Designing an antibody Fv against a phosphopantetheine-binding protein

The target is a phosphopantetheine-binding protein from Methylosinus, or possibly one domain of it.

Target sequence: MADDPQEKAKLVEEIIEVIAAEGMVDRTKVTPDATIESLDLKSVDIVMILTALEEKFNVYIPMDGSLQDAKTVEALIGAIAEYVMKEREKQ

Starting Fv, numbered sequentially along each chain: VH: QVQLQQSGPELVRPGASVKMSCKASGYTFTSYNMHWVKQRPGQALEWIGMIDPKSGGTTLNQKFRGKATLNVDKSSNTAYMQLSSLTSEDSAVYYCARQWGKHNYWGQGTTLTVSS VL: DIQMTQSPASLSASVGETVTITCRASENIGYRITWYQQKQGKSPQLLVYNILILREGVPSRFSGSGSGTQFSLKINSLQPEDFGGYFCQHASEYTATFGGGTKLEVK

Here is the predicted structure of the unmutated complex.
């Protein structure tokens, strides 16, 4: 099974929507160069975002180095999207 | 809704084996891991291990390797745990549990008494 | 393997007091910590998951907090029904570990 670029793009958009909703952030400010700090996201917001993503996609999102080390929103989204797509391949 | 119905209490002698069951209903059995937990009277919860009902793959707490064996029967939506070489230290309540985020369901417990 | 150290093992308090129970993980566990209440003779019941999210129906006087290796469950203005056992748990996709438990008793 090959990766679907349209599936990844749709998934990224869904993740951005969750970040904006759970982080109470203007969706237009969720840009590739935004940071957790520039969006004023606290650790509580990150937990809420991750929990919402797990429920939305029905996947377990592990707390690993790529998620712990993400400093930009783009890096966080990328790590989550890759994990969700990998979990879908197992099904 | 979601229910985990465990088998009844067991009274066994030291050195024997026992097999207890956990019948699941109200959800797709193969979609969620099943966990087993031990609790001796007045003591902490101990995680024994888990089984993935889809593959039959297991992970056991090292303390219970050689003591506990986990299995499933997909056709009856039932998880099983066998405990071998029983001693008085095995006297406890044993729970099965389905744990995934907010979806956290426990059986009522099976009491095992190992008595000479 | 990850170890969860829960404290205190027992705690006496009066109705109306505020209490805090803590769990320390032997390594950074991220956000995968769960708190249970257990009444005598009953199965554990979920209170809080993912550090701070209350299960539906849990009163707002319960709150969870923490990060990394240090986590707490706080109960504001204790009610008579709050006395009993409390346990923390860390779980990954394939493993789980419980804290040693806290018995909360009426003073």
């Amino acid at each position: 099974m090959a990766d679907d670029p349209q599936e990844k793009a749709k998934l990224v958009e869904e993740i951005i929507e969750v970040i904006a909703a759970e982080g109470m952030v203007d969706r237009t400010k969720v840009t590739p160069d935004a940071t957790i700090e520039s969006l004023d996201l606290k650790s509580v917001d990150i937990v809420m975002i991750l929990t919402a993503l797990e429920e939305k996609f029905n996947v377990y999102i592990p707390m690993d180095g790529s998620l712990q080390d993400a400093k930009t929103v783009e890096a966080l989204i990328g790590a989550i999207a890759e994990y969700v797509m990998k979990e879908r391949e197992k099904q | 809704q979601v229910q985990l119905q465990q088998s009844g209490p067991e009274l066994v002698r030291p050195g024997a084996s026992v097999k207890m069951s956990c019948k699941a209903s109200g959800y797709t059995f193969t979609s969620y891991n099943m966990h087993w937990v031990k609790q001796r009277p007045g003591q902490a919860l101990e995680w024994i291990g888990m089984i993935d009902p889809k593959s039959g793959g297991t992970t056991l707490n090292q303390k219970f390797r050689g003591k506990a064996t986990l299995n499933v029967d997909k056709s009856s939506n039932t998880a099983y745990m066998q405990l071998s070489s029983l001693t008085s230290e095995d006297s406890a309540v044993y729970y099965c549990a389905r744990q995934w985020g907010k979806h956290n369901y426990w059986g009522q417990g099976t009491t095992l008494t190992v008595s000479s | 393997d990850i170890q969860m150290t829960q404290s205190p093992a027992s705690l006496s308090a009066s109705v109306g007091e505020t209490v805090t129970i803590t769990c320390r993980a032997s390594e950074n566990i991220g956000y995968r910590i769960t708190w249970y209440q257990q009444k005598q003779g009953k199965s554990p019941q979920l209170l809080v998951y993912n550090i701070l999210i209350l299960r539906e129906g849990v009163p707002s006087r319960f709150s969870g907090s923490g990060s990394g290796t240090q986590f707490s469950l706080k109960i504001n203005s204790l009610q008579p029904e709050d006395f009993g056992g409390y346990f923390c748990q860390h779980a990954s996709e394939y493993t789980a570990t419980f804290g040693g438990g806290t018995k909360l008793e009426v003073k």

All structures and outcomes here were predicted by computer, and none has been tested experimentally.

1. VH K102Y, in CDR-H3, came out behind the starting design in the prediction. The lysine had only grazed target Glu55, whereas the tyrosine lay against it, and VL Tyr49 gained contact with target Thr51. Losing a positive charge beside a glutamate may have outweighed the extra packing. The starting sequence remained the working design.

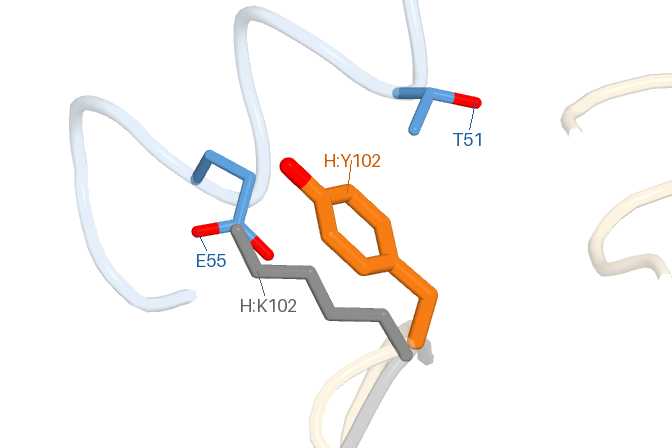
VH K102Y near target Thr51 and Glu55, with the old side chain gray, the new one orange and target residues blue. Dashes in these pictures mark polar contacts in a single prediction; the discussion ignores those that don't recur across predictions.

2. VL N28T and G30P in CDR-L1, together with VL S92G in CDR-L3, were predicted to impair binding. Position 28 lost its faint contact with target Gln68, the proline rested against target Met63, and position 92 still just brushed target Tyr60. Proline and glycine both alter backbone flexibility, but no single change could be blamed. All three were dropped.

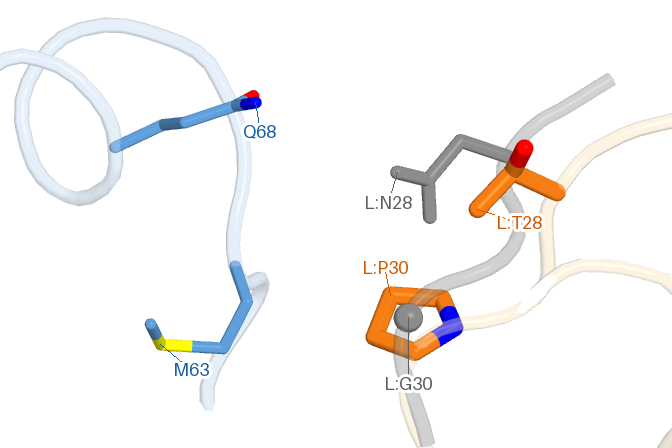
VL G30P and N28T with target Met63 and Gln68.

3. With VL L52G, in CDR-L2, the mutant fell behind in the prediction. The leucine had covered Val44 on a target helix, and glycine made no lasting contact. This nonpolar spot probably needed a side chain to bury it, so the leucine stayed.

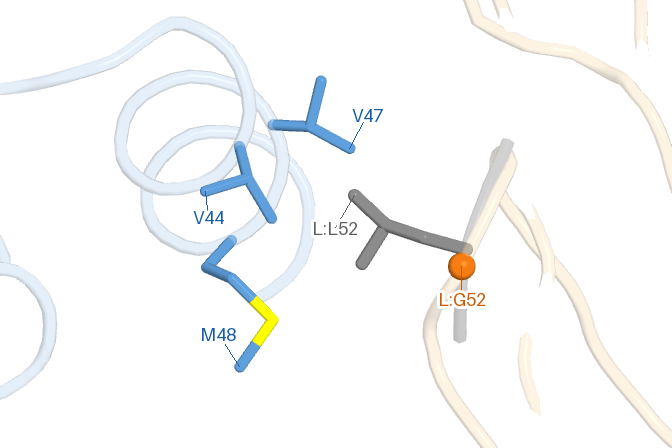
VL L52G with target Val44, Val47 and Met48.

4. VL I53W, also in CDR-L2, was predicted to impair binding severely and was discarded. The isoleucine had fitted against target Met48 and Thr51. With tryptophan, the Fv could not be placed reliably on the target, perhaps because the large ring had too little room against the helix.

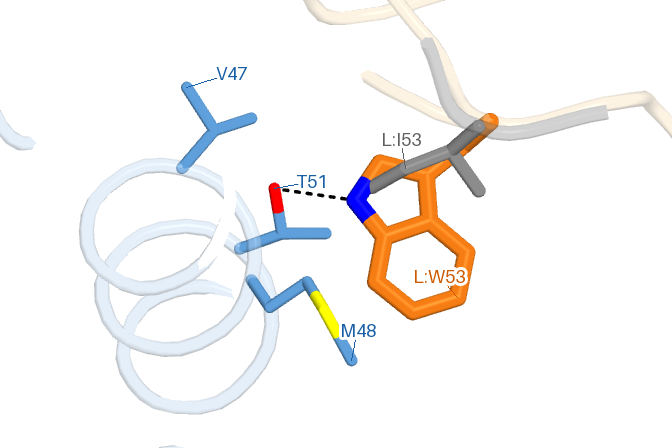
VL I53W with target Val47, Met48 and Thr51.

5. The combination of VL L52G, I53R and S92E came out far behind in the prediction and was not kept. It replaced the nonpolar side chains facing target Val44, Met48 and Thr51, and added an acid near target Tyr60. No dependable complex emerged. L52G had been unfavorable alone, but the shares of the other changes were unknown.

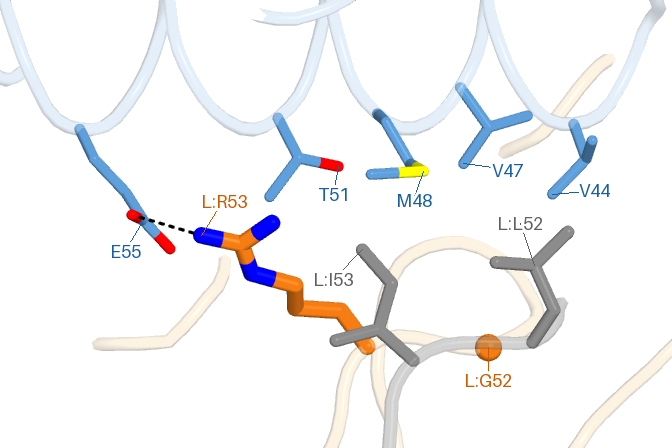
VL I53R and L52G with target Val44, Val47, Met48, Thr51 and Glu55.

6. VL G30F was predicted to improve binding. Glycine had scarcely reached target Met63, while phenylalanine packed against it, a pairing that suits methionine's polarizable sulfur. That gain apparently outweighed losses elsewhere: VH Trp100 left target Asn58 and Val59, and VL Tyr31 lost its hydrogen bond to target Glu54. This mutant became the working design.

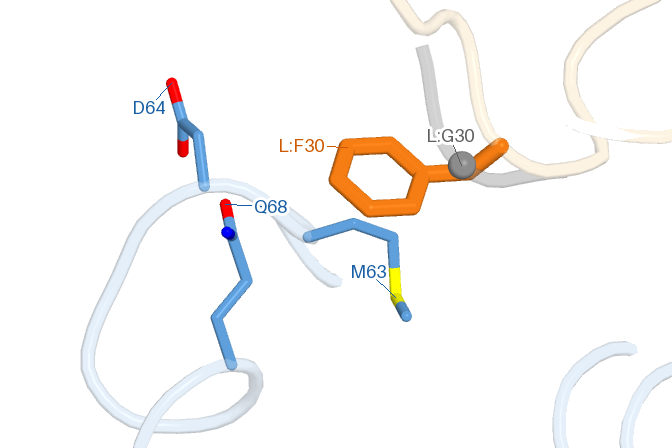
VL G30F with target Met63, Asp64 and Gln68.

7. VL S92L left the prediction about level with the working design. Like the serine, the leucine only skimmed target Tyr60, so its added nonpolar surface seemed to go unused. VH Trp100 regained target Asn58 and Val59 without evident benefit. The serine was retained.

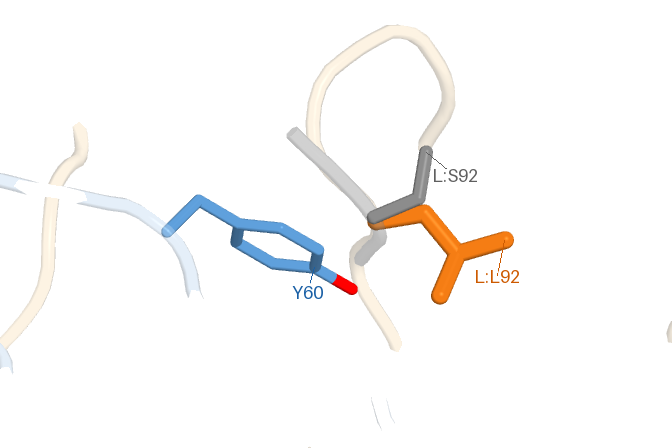
VL S92L beside target Tyr60.

8. Predicted binding was greatly impaired by VL R32L, in CDR-L1. The arginine had formed a salt bridge with target Glu54, donated a hydrogen bond to the backbone of target Ile61, and leaned on target Tyr60. Leucine could supply neither polar interaction, and the mutant had no trustworthy binding position. The arginine, likely an anchor between the target's helix and loop, stayed.

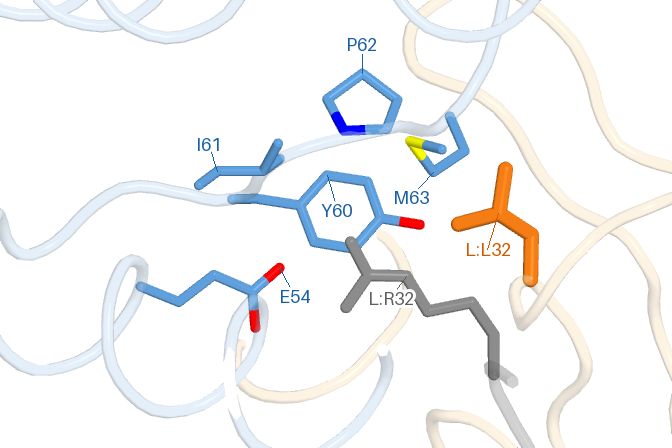
VL R32L with target Glu54, Tyr60, Ile61 and Met63.

9. VL L52I made no appreciable difference to predicted binding. Isoleucine kept the contact with target Val44 and also reached target Val47 and Met48. Either aliphatic side chain seemed to cover this patch adequately, and touching more residues brought no advantage. The working design kept leucine.

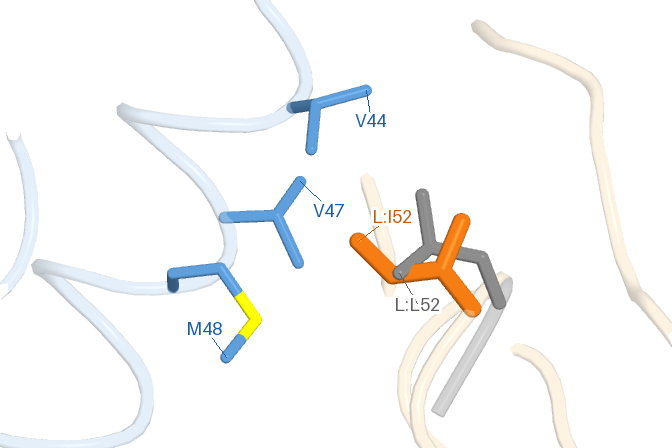
VL L52I with target Val44, Val47 and Met48.

10. A mutant carrying VL F30W, R32M and E93V finished far behind in the prediction and was set aside. The original residues had met target Met63, Glu54, Ile61 and Tyr60, but the new complex was too uncertain to interpret. Losing the arginine was a plausible cause, given mutant 8, although the other changes could have contributed.

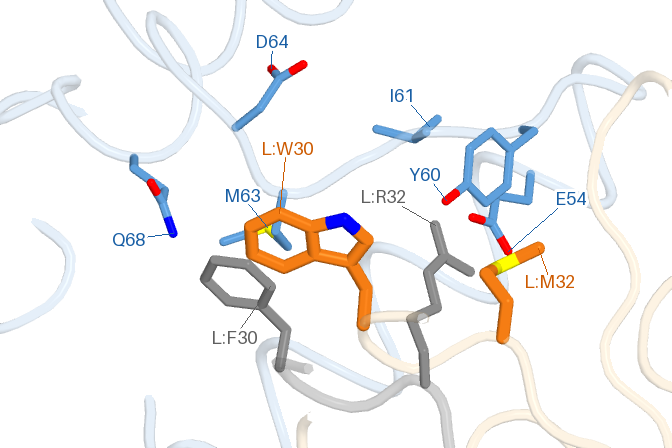
VL R32M and F30W with target Glu54, Tyr60, Ile61 and Met63.

11. VL S92Y sharply impaired predicted binding and was rejected. Serine had made only a glancing contact with target Tyr60, yet with tyrosine the Fv found no convincing placement. The serine's contacts did not explain so large an effect. Since leucine had been tolerated, the longer, rigid side chain may have crowded the site.

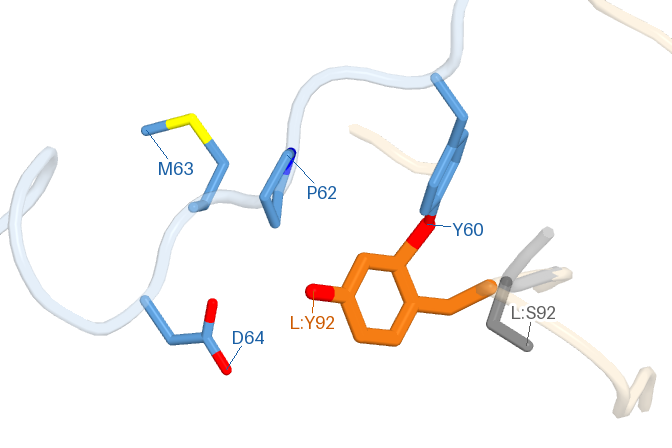
VL S92Y with target Tyr60, Pro62, Met63 and Asp64.

12. The prediction put VL E93Y, in CDR-L3, behind the working design. Tyrosine preserved the packing against target Tyr60 and removed a negative charge near target Glu87. Elsewhere, VH Trp100 gained target Val59, and a hydrogen bond to target Glu55 passed from VH His103 to VL Tyr49. These shifts offered no clear reason for the decline. The glutamate remained.

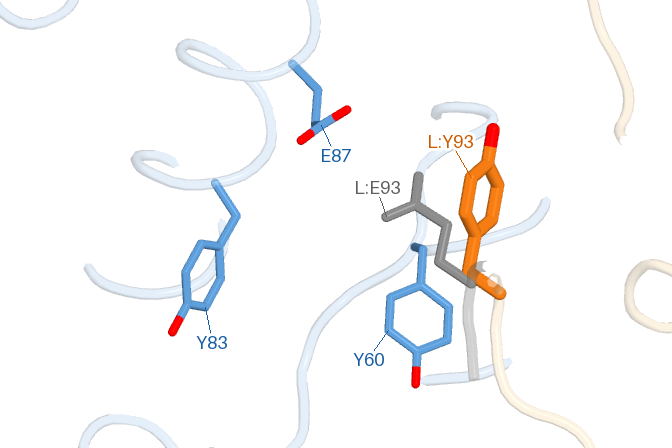
VL E93Y with target Tyr60, Tyr83 and Glu87.

13. VL Y31F, in CDR-L1, came out ahead in the prediction. Both rings sat against target Val47, Leu50 and Met63, so the difference lay in the hydroxyl. Its hydrogen bond to target Glu54 had disappeared in mutant 6, and removing an unpaired polar group from a nonpolar patch may have helped. The change was carried forward.

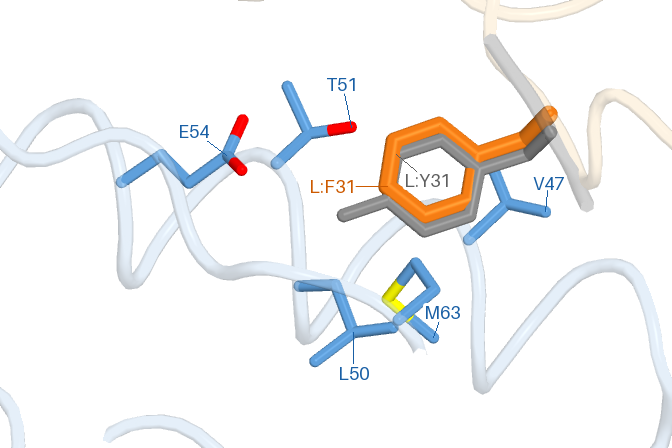
VL Y31F with target Val47, Leu50, Glu54 and Met63.

14. Together, VH G101L, VL Y49R and VL L52Y were predicted to improve binding. In CDR-H3, where glycine had made no stable contact, leucine nestled against target Glu54, Asn58 and Tyr60, and its backbone hydrogen-bonded to Tyr60. In the VL framework, Arg49 formed a salt bridge with target Glu55, where tyrosine had only brushed target Thr51. VL Tyr52 covered target Val47 as well as Val44. VH Trp100 also gained a hydrogen bond to target Asn58 and contact with target Tyr60, which VL Arg32 no longer lay against. Better burial and charge pairing were both plausible reasons, but no change was tested alone. All three entered the working design.

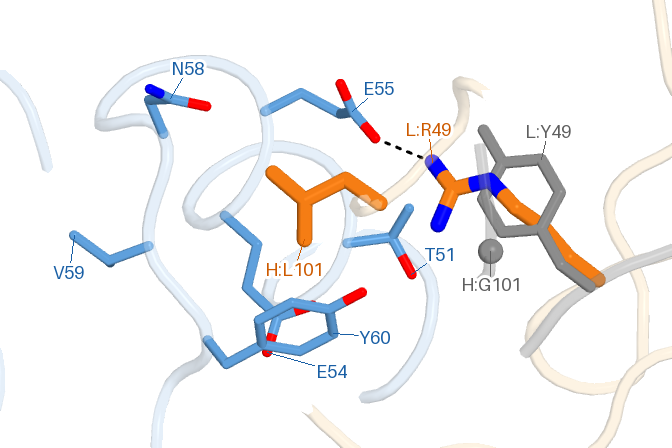
VH G101L and VL Y49R with target Glu54, Glu55, Asn58 and Tyr60, the old binder laid onto the new pose.

15. VL R32N, I51W and I53L left the mutant far behind in the prediction, and none was adopted. They removed the arginine that held target Glu54 and Ile61, added bulk near target Val47, and reshaped the side chain facing target Met48 and Thr51. The binding arrangement became uncertain. This fitted the earlier losses of VL Arg32, without isolating it as the cause.

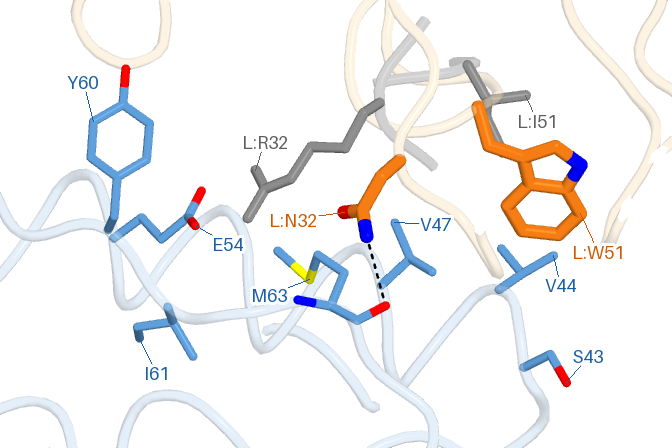
VL R32N and I51W with target Val47, Glu54, Tyr60 and Ile61.

16. Predicted binding was essentially unchanged by VH W100R, in CDR-H3. Tryptophan had hydrogen-bonded to target Asn58 and lain against both it and target Tyr60. Arginine kept a hydrogen bond and the Tyr60 contact, and traded the Asn58 packing for a bond to that residue's backbone. Both side chains offer a flat group with a hydrogen bond donor, which may have made them interchangeable. Tryptophan stayed.

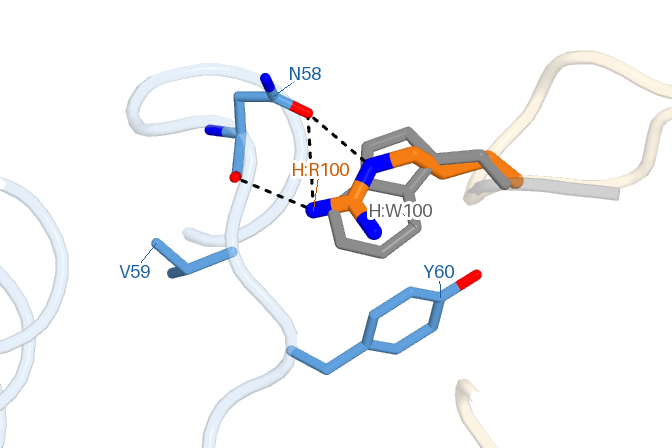
VH W100R with target Asn58, Val59 and Tyr60.

17. VL I51Y, in CDR-L2, came out behind in the prediction and was not retained. Tyrosine pressed against target Val47, which isoleucine had hardly reached, and VH Leu101 gained target Val59. However, VL Glu93 moved close to target Glu87, and repulsion between those acids may have offset the added packing.

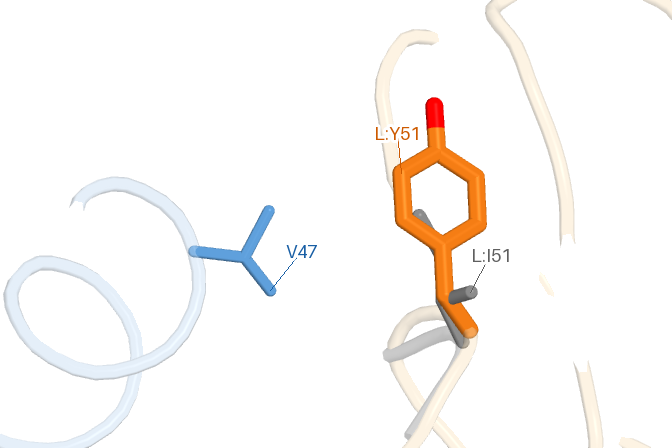
VL I51Y beside target Val47.

The best design overall was mutant 14, carrying VH G101L and VL G30F, Y31F, Y49R and L52Y. It came out far ahead of the start in the prediction, with a confidently modelled interface.

Final sequence: VH: QVQLQQSGPELVRPGASVKMSCKASGYTFTSYNMHWVKQRPGQALEWIGMIDPKSGGTTLNQKFRGKATLNVDKSSNTAYMQLSSLTSEDSAVYYCARQWLKHNYWGQGTTLTVSS VL: DIQMTQSPASLSASVGETVTITCRASENIFFRITWYQQKQGKSPQLLVRNIYILREGVPSRFSGSGSGTQFSLKINSLQPEDFGGYFCQHASEYTATFGGGTKLEVK

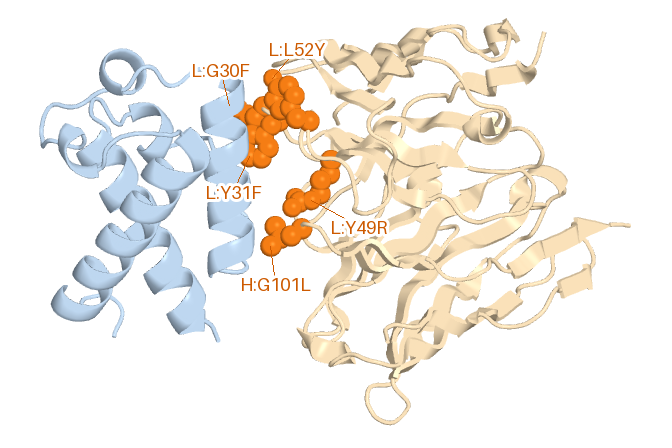
The final complex, with the target pale blue, the Fv pale orange and side chains that differ from the start as orange spheres.

The predictions favored covering the target's nonpolar surface with fitted hydrophobic side chains. Phenylalanines at VL 30 and 31 suited target Met63, with Phe31 also covering target Val47 and Leu50. Target Val44 was served by leucine, isoleucine or tyrosine at VL 52, and target Met48 and Thr51 by VL Ile53, with VL Asn50 hydrogen-bonding to Thr51.

They also favored positive charge opposite the target's glutamates. VL Arg32 paired with Glu54, and every mutant lacking it fell far behind. VL Arg49 and VH Lys102 faced Glu55. At the target loop from Asn58 to Tyr60, tryptophan or arginine served at VH 100, alongside VH Leu101 and VL Glu93, although the benefits of VH Leu101, VL Arg49 and VL Tyr52 were only predicted as a group.

The predictions argued against glycine at VL 52, tryptophan at VL 53, and tyrosine at VH 102 or VL 51, 92 or 93. Aromatic rings were favored only at particular sites, and extra contact alone was a poor guide to predicted binding.